# An antibody Fv against a Prolixibacter HMA domain

The target, an HMA domain-containing protein from Prolixibacter: MTFTVKYKTNINCNGCIAAVTPSLNGSDAIEKWEVDINNPEKILTVELKDNNPELVKELVQKAGYRIEEL

The starting antibody Fv: VH: EVQLVESGGGLVQPGGSLRLSCAASGFTDDFYTVHWVRQAPGKGLEWVASIKAYIDESYYADSVKGRFTISADTSKNTAYLQMNSLRAEDTAVYYCARDVNDDDDPPHFAFDYWGQGTLVTVSS VL: DIQMTQSPSSLSASVGDRVTITCRASQDTYGFLAWYQQKPGKAPKLLIYSSDTLESGVPSRFSGSRSGTDFTLTISSLQPEDFATYYCQQIDFLTMVWTFGQGTKVEIK

Here is the predicted structure of the unmutated complex.
Amino acid sequence: MTFTVKYKTNINCNGCIAAVTPSLNGSDAIEKWEVDINNPEKILTVELKDNNPELVKELVQKAGYRIEEL
Amino acid sequence: EVQLVESGGGLVQPGGSLRLSCAASGFTDDFYTVHWVRQAPGKGLEWVASIKAYIDESYYADSVKGRFTISADTSKNTAYLQMNSLRAEDTAVYYCARDVNDDDDPPHFAFDYWGQGTLVTVSS
Amino acid sequence: DIQMTQSPSSLSASVGDRVTITCRASQDTYGFLAWYQQKPGKAPKLLIYSSDTLESGVPSRFSGSRSGTDFTLTISSLQPEDFATYYCQQIDFLTMVWTFGQGTKVEIK
């Protein structure tokens, strides 16, 4: 069972994606993730193993980016 | 209009302690990173420590790990550098610095704002 | 840890000269490299971030470029106020450790 959560972020470029990648890819709780940098809100979509959307916020903020659950 | 003002520098004997402060004005939330950078007389810039105030996470250069502690009091818009077990090689001007990170202006991973520095002299 | 090699350590130049300073990173910085100017007795000033983007208020004679892990700061026509020391800087995203280059002092000839 997976949980899909969407977030507004300020991850707005390919280099920005590279910067968050170690944090997001280092978590076993995340099945997959992607960022739509062409969307004005820079939508991050995450599929989680458990319903724990605050974990994603912590991981993104650790990489230095802003994030807000939609 | 962010302004950063360092204070707390001075003369101290080896093995002593000092606490530096970095007072900021113009902050409206706690989503910021504060950095300490030092420069020994006639030498280059050396990063010392950083704190991400919004998640209370701190990072240190190997040269200061275990001796220095960075902290932040977001209610006062102030960061601190507690320096213990000071050595002669810690003699430097200490700058605080801050990055930019807004909804429309993501991190540059650069130090956009700097204070003017405070001198720490460690001498017998 | 990412190691930075900045060159030259110093140079002498005349007003109007084109000046080039380089930094080489030991690992990919994903284009996140900054350049700073520092004059004696003053705090450093950010000139360029993300390899090639000028900070607000920085004159257009300053430019930055990237080729892989090699980064260049160029001053197209040196002015009297540009005699200073220049530093590059980057971050290791695995460790969150910041590194400055050792600096390049630009002196009047």

The site combines helical target residues (Gly15, Cys16, Ala18, Ala19, Pro22 and Gln61 to Ala63) with loop residues (Asn10, Asn12 and Gly64 to Arg66). Numbering runs sequentially along each chain. All structures and binding effects here are computed, not measured. Each variant is compared with the parent sequence, the best design so far.

## Along the target's helices

Heavy-chain Glu57Gln, placed in the parent sequence, leaves predicted binding about where it was. Glutamate rests against target Lys62, while glutamine only grazes it. The negative charge seems to contribute little, and Glu57 stays.

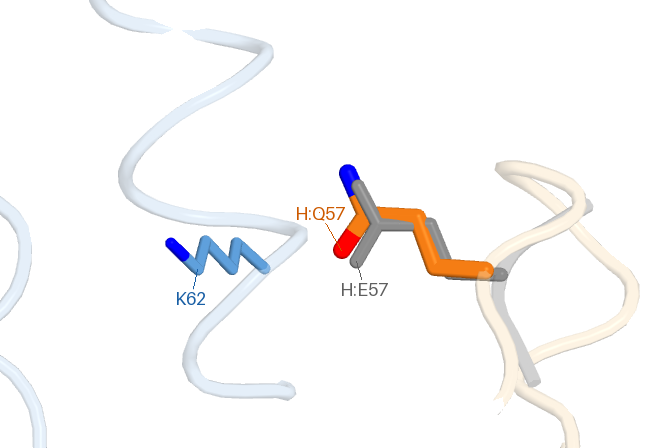
Heavy-chain Glu57Gln beside target Lys62, with the old side chain gray, the new one orange and target residues blue. Each close-up shows one of several predicted models, with close polar atoms joined by dashes; the text counts only contacts that most of the models share.

Next comes light-chain Phe32Leu, which diminishes predicted binding. The phenylalanine ring covers target Gly15 and Cys16, but leucine just brushes Gly15. Glycine leaves the helix backbone exposed, and a broad ring probably covers it better.

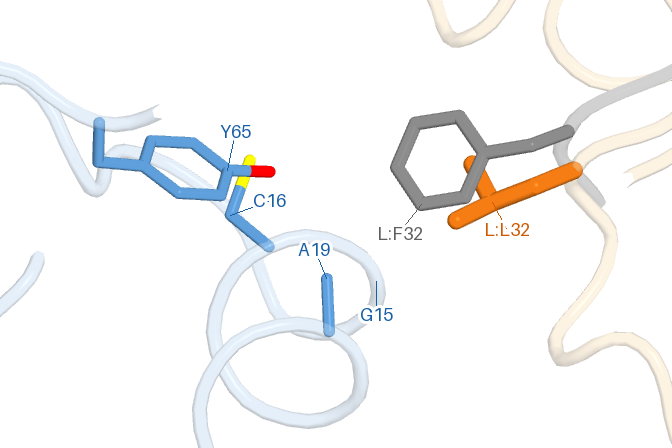
Light-chain Phe32Leu with target Gly15, Cys16, Ala19 and Tyr65.

Together, heavy-chain Tyr54Ser and light-chain Phe93Trp render the modelled binder far less sticky. In the parent, Tyr54 lies against target Gln61 and hydrogen-bonds to its backbone, while Phe93 sits on target Ala19. The variant has no reliably placed structure, so its contacts are unknown and neither swap can be singled out.

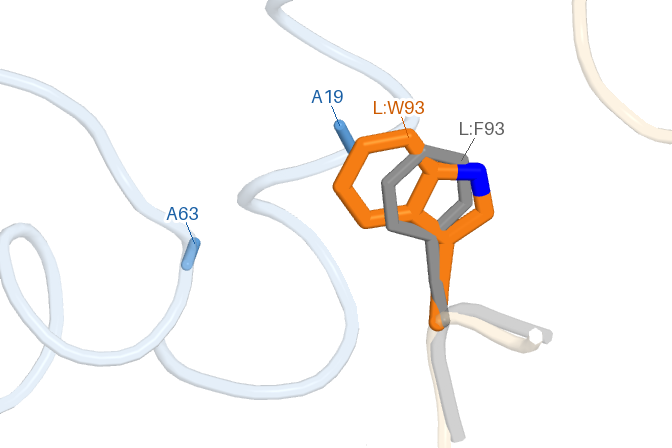
Light-chain Phe93Trp with target Ala19 and Ala63.

The takeaway for light-chain Phe93Tyr is that predicted binding holds steady. Either ring lies on target Ala19, so the added hydroxyl appears tolerated but unhelpful. The parent keeps phenylalanine.

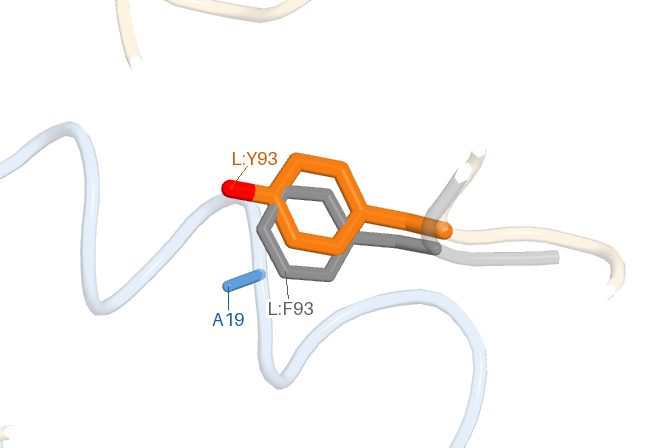
Light-chain Phe93Tyr with target Ala19.

## Around target Tyr65 and Lys62

With heavy-chain Phe109Ile and light-chain Met96Asp, predicted affinity is lower than the parent's. Phe109 spans target Ala19 and Tyr65, whereas isoleucine hardly reaches Tyr65. Asp96 gives up methionine's light touch on target Lys62 and Ala63. Heavy-chain Pro106 also loses its packing, though new contacts form elsewhere. Either the smaller hydrophobe or the new charge could be responsible.

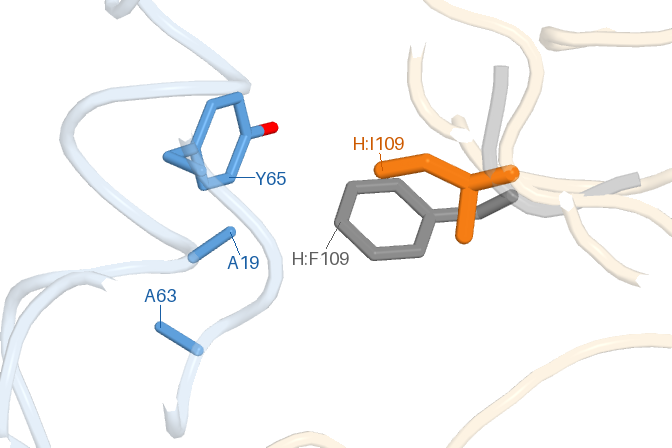
Heavy-chain Phe109Ile with target Ala19, Ala63 and Tyr65.

Against the target, heavy-chain Phe31Ile is predicted to perform worse than the parent. Phenylalanine reaches across target Gln61, Tyr65 and Arg66, while isoleucine meets Gly64 and Arg66. Heavy-chain Asp30 gains a salt bridge to target Arg66, but that apparently cannot replace the ring's coverage.

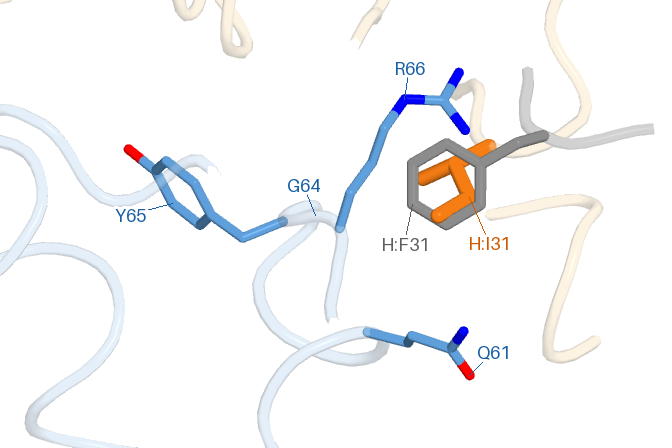
Heavy-chain Phe31Ile with target Gln61, Gly64, Tyr65 and Arg66.

Heavy-chain Glu57Trp shifts predicted binding favorably. Like glutamate, tryptophan packs against target Lys62, although heavy-chain Phe31 slips off target Gln61. Since glutamine changed little, the gain plausibly comes from a large aromatic face meeting lysine's long side chain. Trp57 joins the parent sequence.

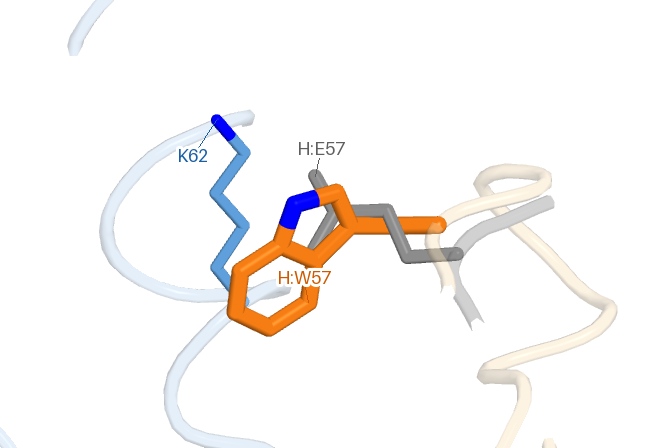
Heavy-chain Glu57Trp with target Lys62.

## CDR-H3 and the target's loops

Heavy-chain Asp103Glu leaves predicted binding essentially unaffected. Aspartate forms a salt bridge with target Arg66, and the longer glutamate pairs with target Lys8 instead. Heavy-chain Phe31 also regains target Gln61. The exchange looks roughly even, and this variant is not carried forward.

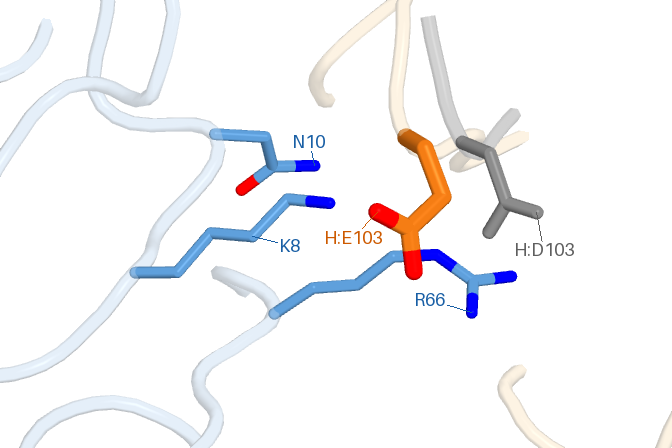
Heavy-chain Asp103Glu with target Lys8, Asn10 and Arg66.

Heavy-chain Pro106Gly makes the modelled binder stickier. Proline leans on target Asn12 and Tyr65, while glycine only skims Asn10 and Asn12. Nearby, heavy-chain Asp104 gains a backbone hydrogen bond to target Asn12 and Asp103 settles against target Arg66, although Phe109 leaves target Ala19. Glycine's flexibility may let the loop fit more closely. Gly106 enters the parent.

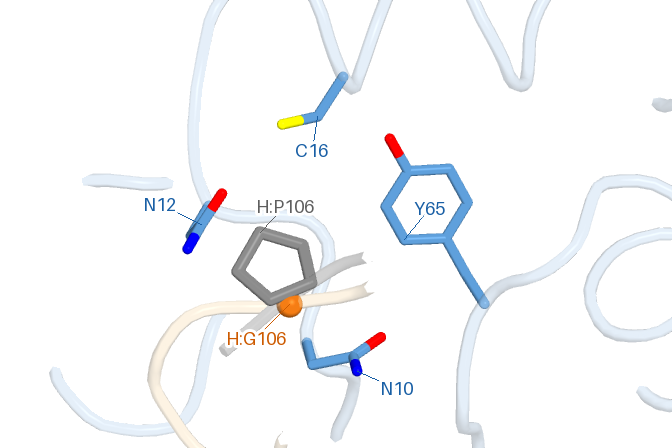
Heavy-chain Pro106Gly with target Asn10, Asn12, Cys16 and Tyr65.

For heavy-chain Asp104Asn, the upshot is that predicted binding barely moves. Both residues hydrogen-bond to target Asn12 through their own backbone, which probably explains why the charge matters little. Asp104 stays.

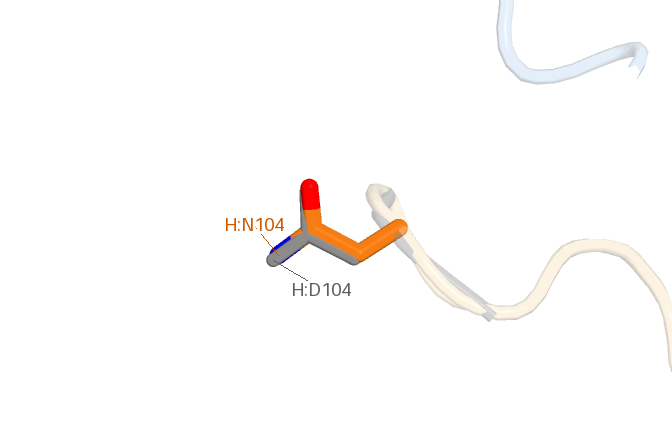
Heavy-chain Asp104Asn, with no target residue close enough to draw.

## Near target Gln61 and Ala18

The heavy-chain Tyr54Arg variant's computed affinity is about the same as the parent's. Arginine makes no lasting contact, giving up tyrosine's packing and hydrogen bond at target Gln61. Other heavy-chain residues may compensate: Lys52 moves onto Gln61 and Asp30 pairs with target Arg66, though Phe31 and Asp103 lose some packing. Tyr54 is retained but looks replaceable.

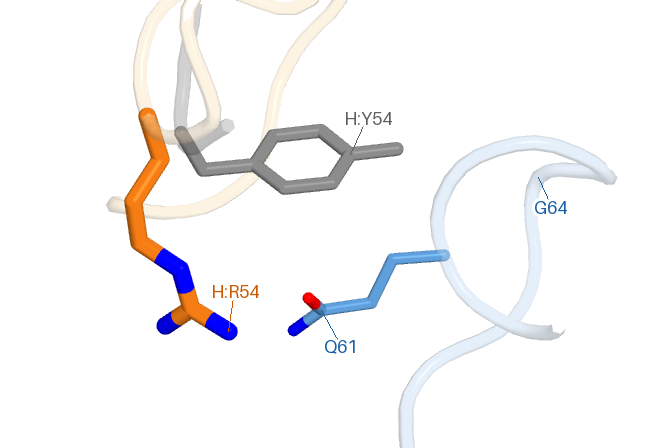
Heavy-chain Tyr54Arg with target Gln61 and Gly64.

The light-chain Tyr30Arg form fares worse than the parent in the prediction. Tyrosine lies over target Gly15 and Ala18. Arginine shifts to Ala18 and Ala19 and hydrogen-bonds to the Ala18 backbone. Despite that bond, these small residues seem better served by a flat ring covering Gly15.

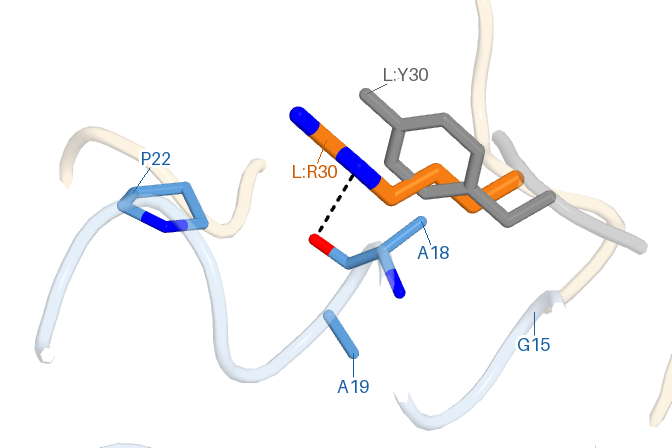
Light-chain Tyr30Arg with target Gly15, Ala18, Ala19 and Pro22.

## The Gly64 to Arg66 stretch

Placed in the parent, heavy-chain Pro107Thr shifts predicted binding sharply for the worse. Threonine still packs against target Tyr65, and heavy-chain Phe109 even regains target Ala19, so the contacts do not explain the drop. Proline may be needed to shape the loop, especially beside the flexible Gly106.

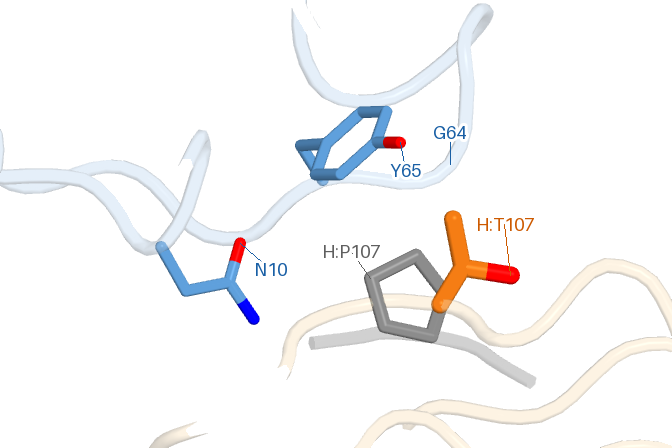
Heavy-chain Pro107Thr with target Asn10, Gly64 and Tyr65.

Here heavy-chain Asn101Lys is paired with light-chain Leu94Phe, and predicted binding is greatly diminished. In the parent, Asn101 hydrogen-bonds to target Asn10 and the Gly64 backbone, and its own backbone bonds to target Arg66. Leu94 only grazes target Pro22. No dependable arrangement emerges for the variant. A long, charged lysine could disrupt that network, but the bulkier Phe94 may also contribute.

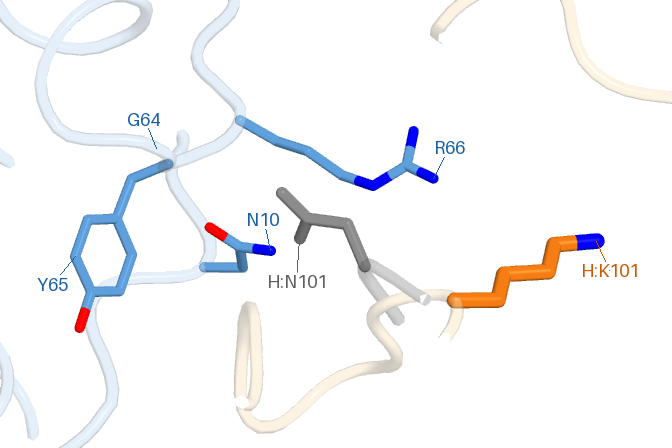
Heavy-chain Asn101Lys, laid onto the parent's structure, with target Asn10, Gly64, Tyr65 and Arg66.

Heavy-chain Phe31Asn leaves the modelled binder much less sticky. Asparagine holds none of the ring's contacts with target Gln61, Tyr65 and Arg66. Heavy-chain Asp29 also loses its salt bridge to target Arg66, and Asn101 its bond to target Asn10, while CDR-H3 finds other contacts. Together with the isoleucine result, this suggests the ring anchors its neighbors.

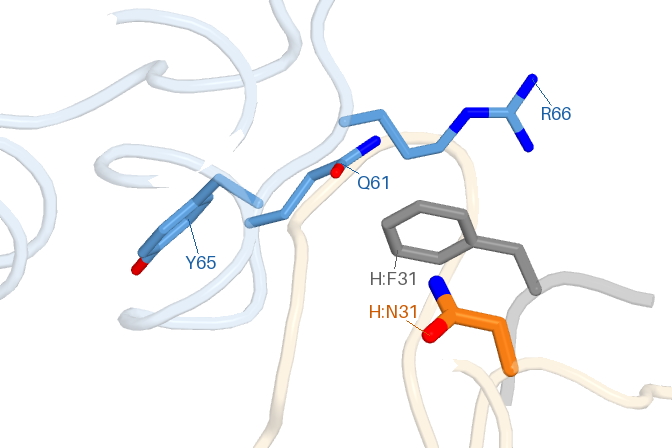
Heavy-chain Phe31Asn with target Gln61, Tyr65 and Arg66.

## The CDR3 loops of both chains

The takeaway for heavy-chain Asp103Glu with light-chain Leu94Ser is that predicted binding improves. Glu103 keeps aspartate's packing on target Arg66 without the salt bridge, and Ser94, like leucine, only brushes target Pro22. These contacts offer no clear explanation. Asp103Glu alone was neutral, but that was before Gly106 arrived, so neither swap can take the credit. Both join the parent.

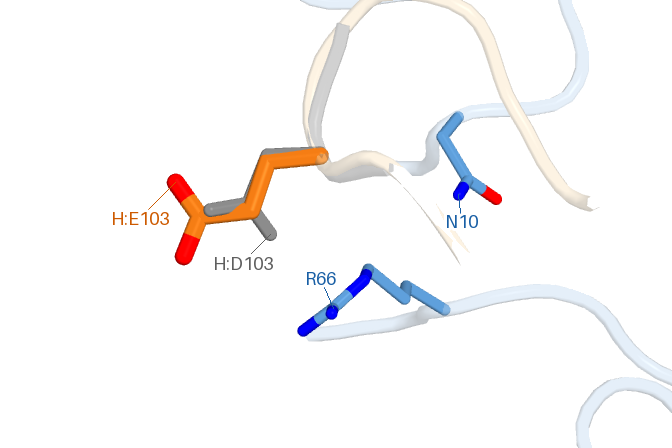
Heavy-chain Asp103Glu with target Asn10 and Arg66.

With heavy-chain Phe111Met, computed affinity appears about the same. Neither residue makes steady contact with the target, and one hydrophobic side chain seemingly substitutes for the other. Phe111 stays.

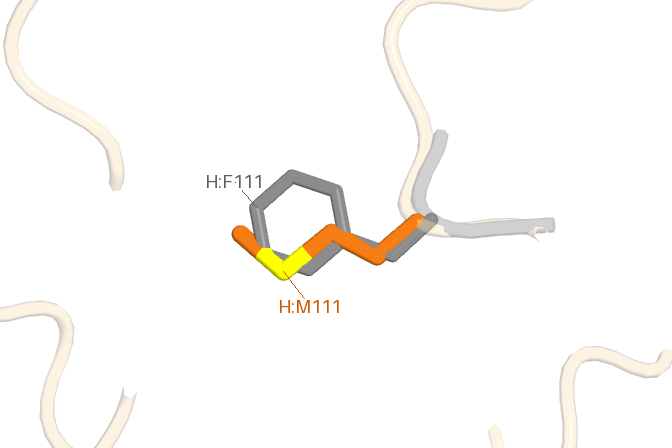
Heavy-chain Phe111Met, with no target residue close enough to draw.

The form carrying heavy-chain Asp105Glu and light-chain Val97Ile is predicted to perform on a par with the parent. Glu105 preserves aspartate's backbone hydrogen bond to target Asn12, and neither valine nor isoleucine engages the target. Neither conservative swap is kept.

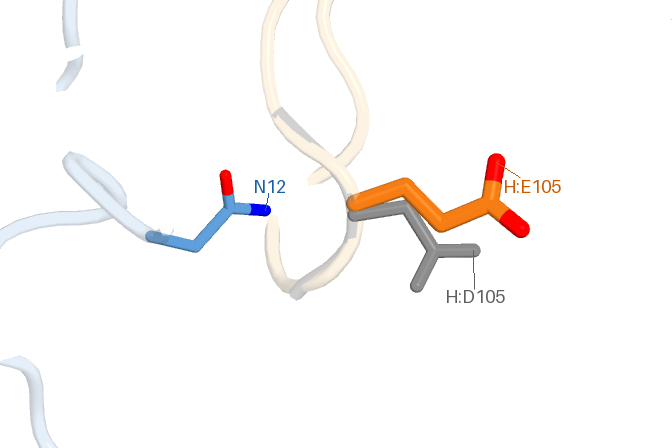
Heavy-chain Asp105Glu with target Asn12.

## The whole interface

The best design carries heavy-chain Glu57Trp, Asp103Glu and Pro106Gly with light-chain Leu94Ser. It is predicted to bind far better than the starting Fv, with a confidently modelled interface.

Its sequence: VH: EVQLVESGGGLVQPGGSLRLSCAASGFTDDFYTVHWVRQAPGKGLEWVASIKAYIDWSYYADSVKGRFTISADTSKNTAYLQMNSLRAEDTAVYYCARDVNDEDDGPHFAFDYWGQGTLVTVSS VL: DIQMTQSPSSLSASVGDRVTITCRASQDTYGFLAWYQQKPGKAPKLLIYSSDTLESGVPSRFSGSRSGTDFTLTISSLQPEDFATYYCQQIDFSTMVWTFGQGTKVEIK

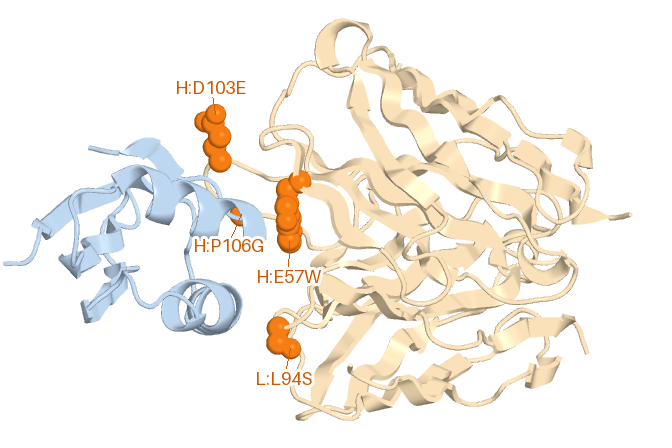
The final complex, with the target pale blue, the binder pale orange and side chains that differ from the start as orange spheres.

The predictions favor aromatic rings at several points: heavy-chain Phe31 across target Gln61, Tyr65 and Arg66, heavy-chain Trp57 on target Lys62, and light-chain Tyr30 and Phe32 over the target's Gly15 helix. At light-chain position 93, phenylalanine or tyrosine suits target Ala19.

In heavy-chain CDR-H3, they favor glycine at 106 and proline at 107, with the backbone of residues 104 and 105 bonding to target Asn12. Asn101 and Phe109 look worth preserving, although each was changed only alongside another swap. Heavy-chain Glu103 and light-chain Ser94 are favored as a pair.

The predictions argue against smaller, non-aromatic residues at heavy-chain 31 or light-chain 32, arginine at light-chain 30, and threonine at heavy-chain 107. An added hydrogen bond or salt bridge does not appear to make up for losing one of those rings.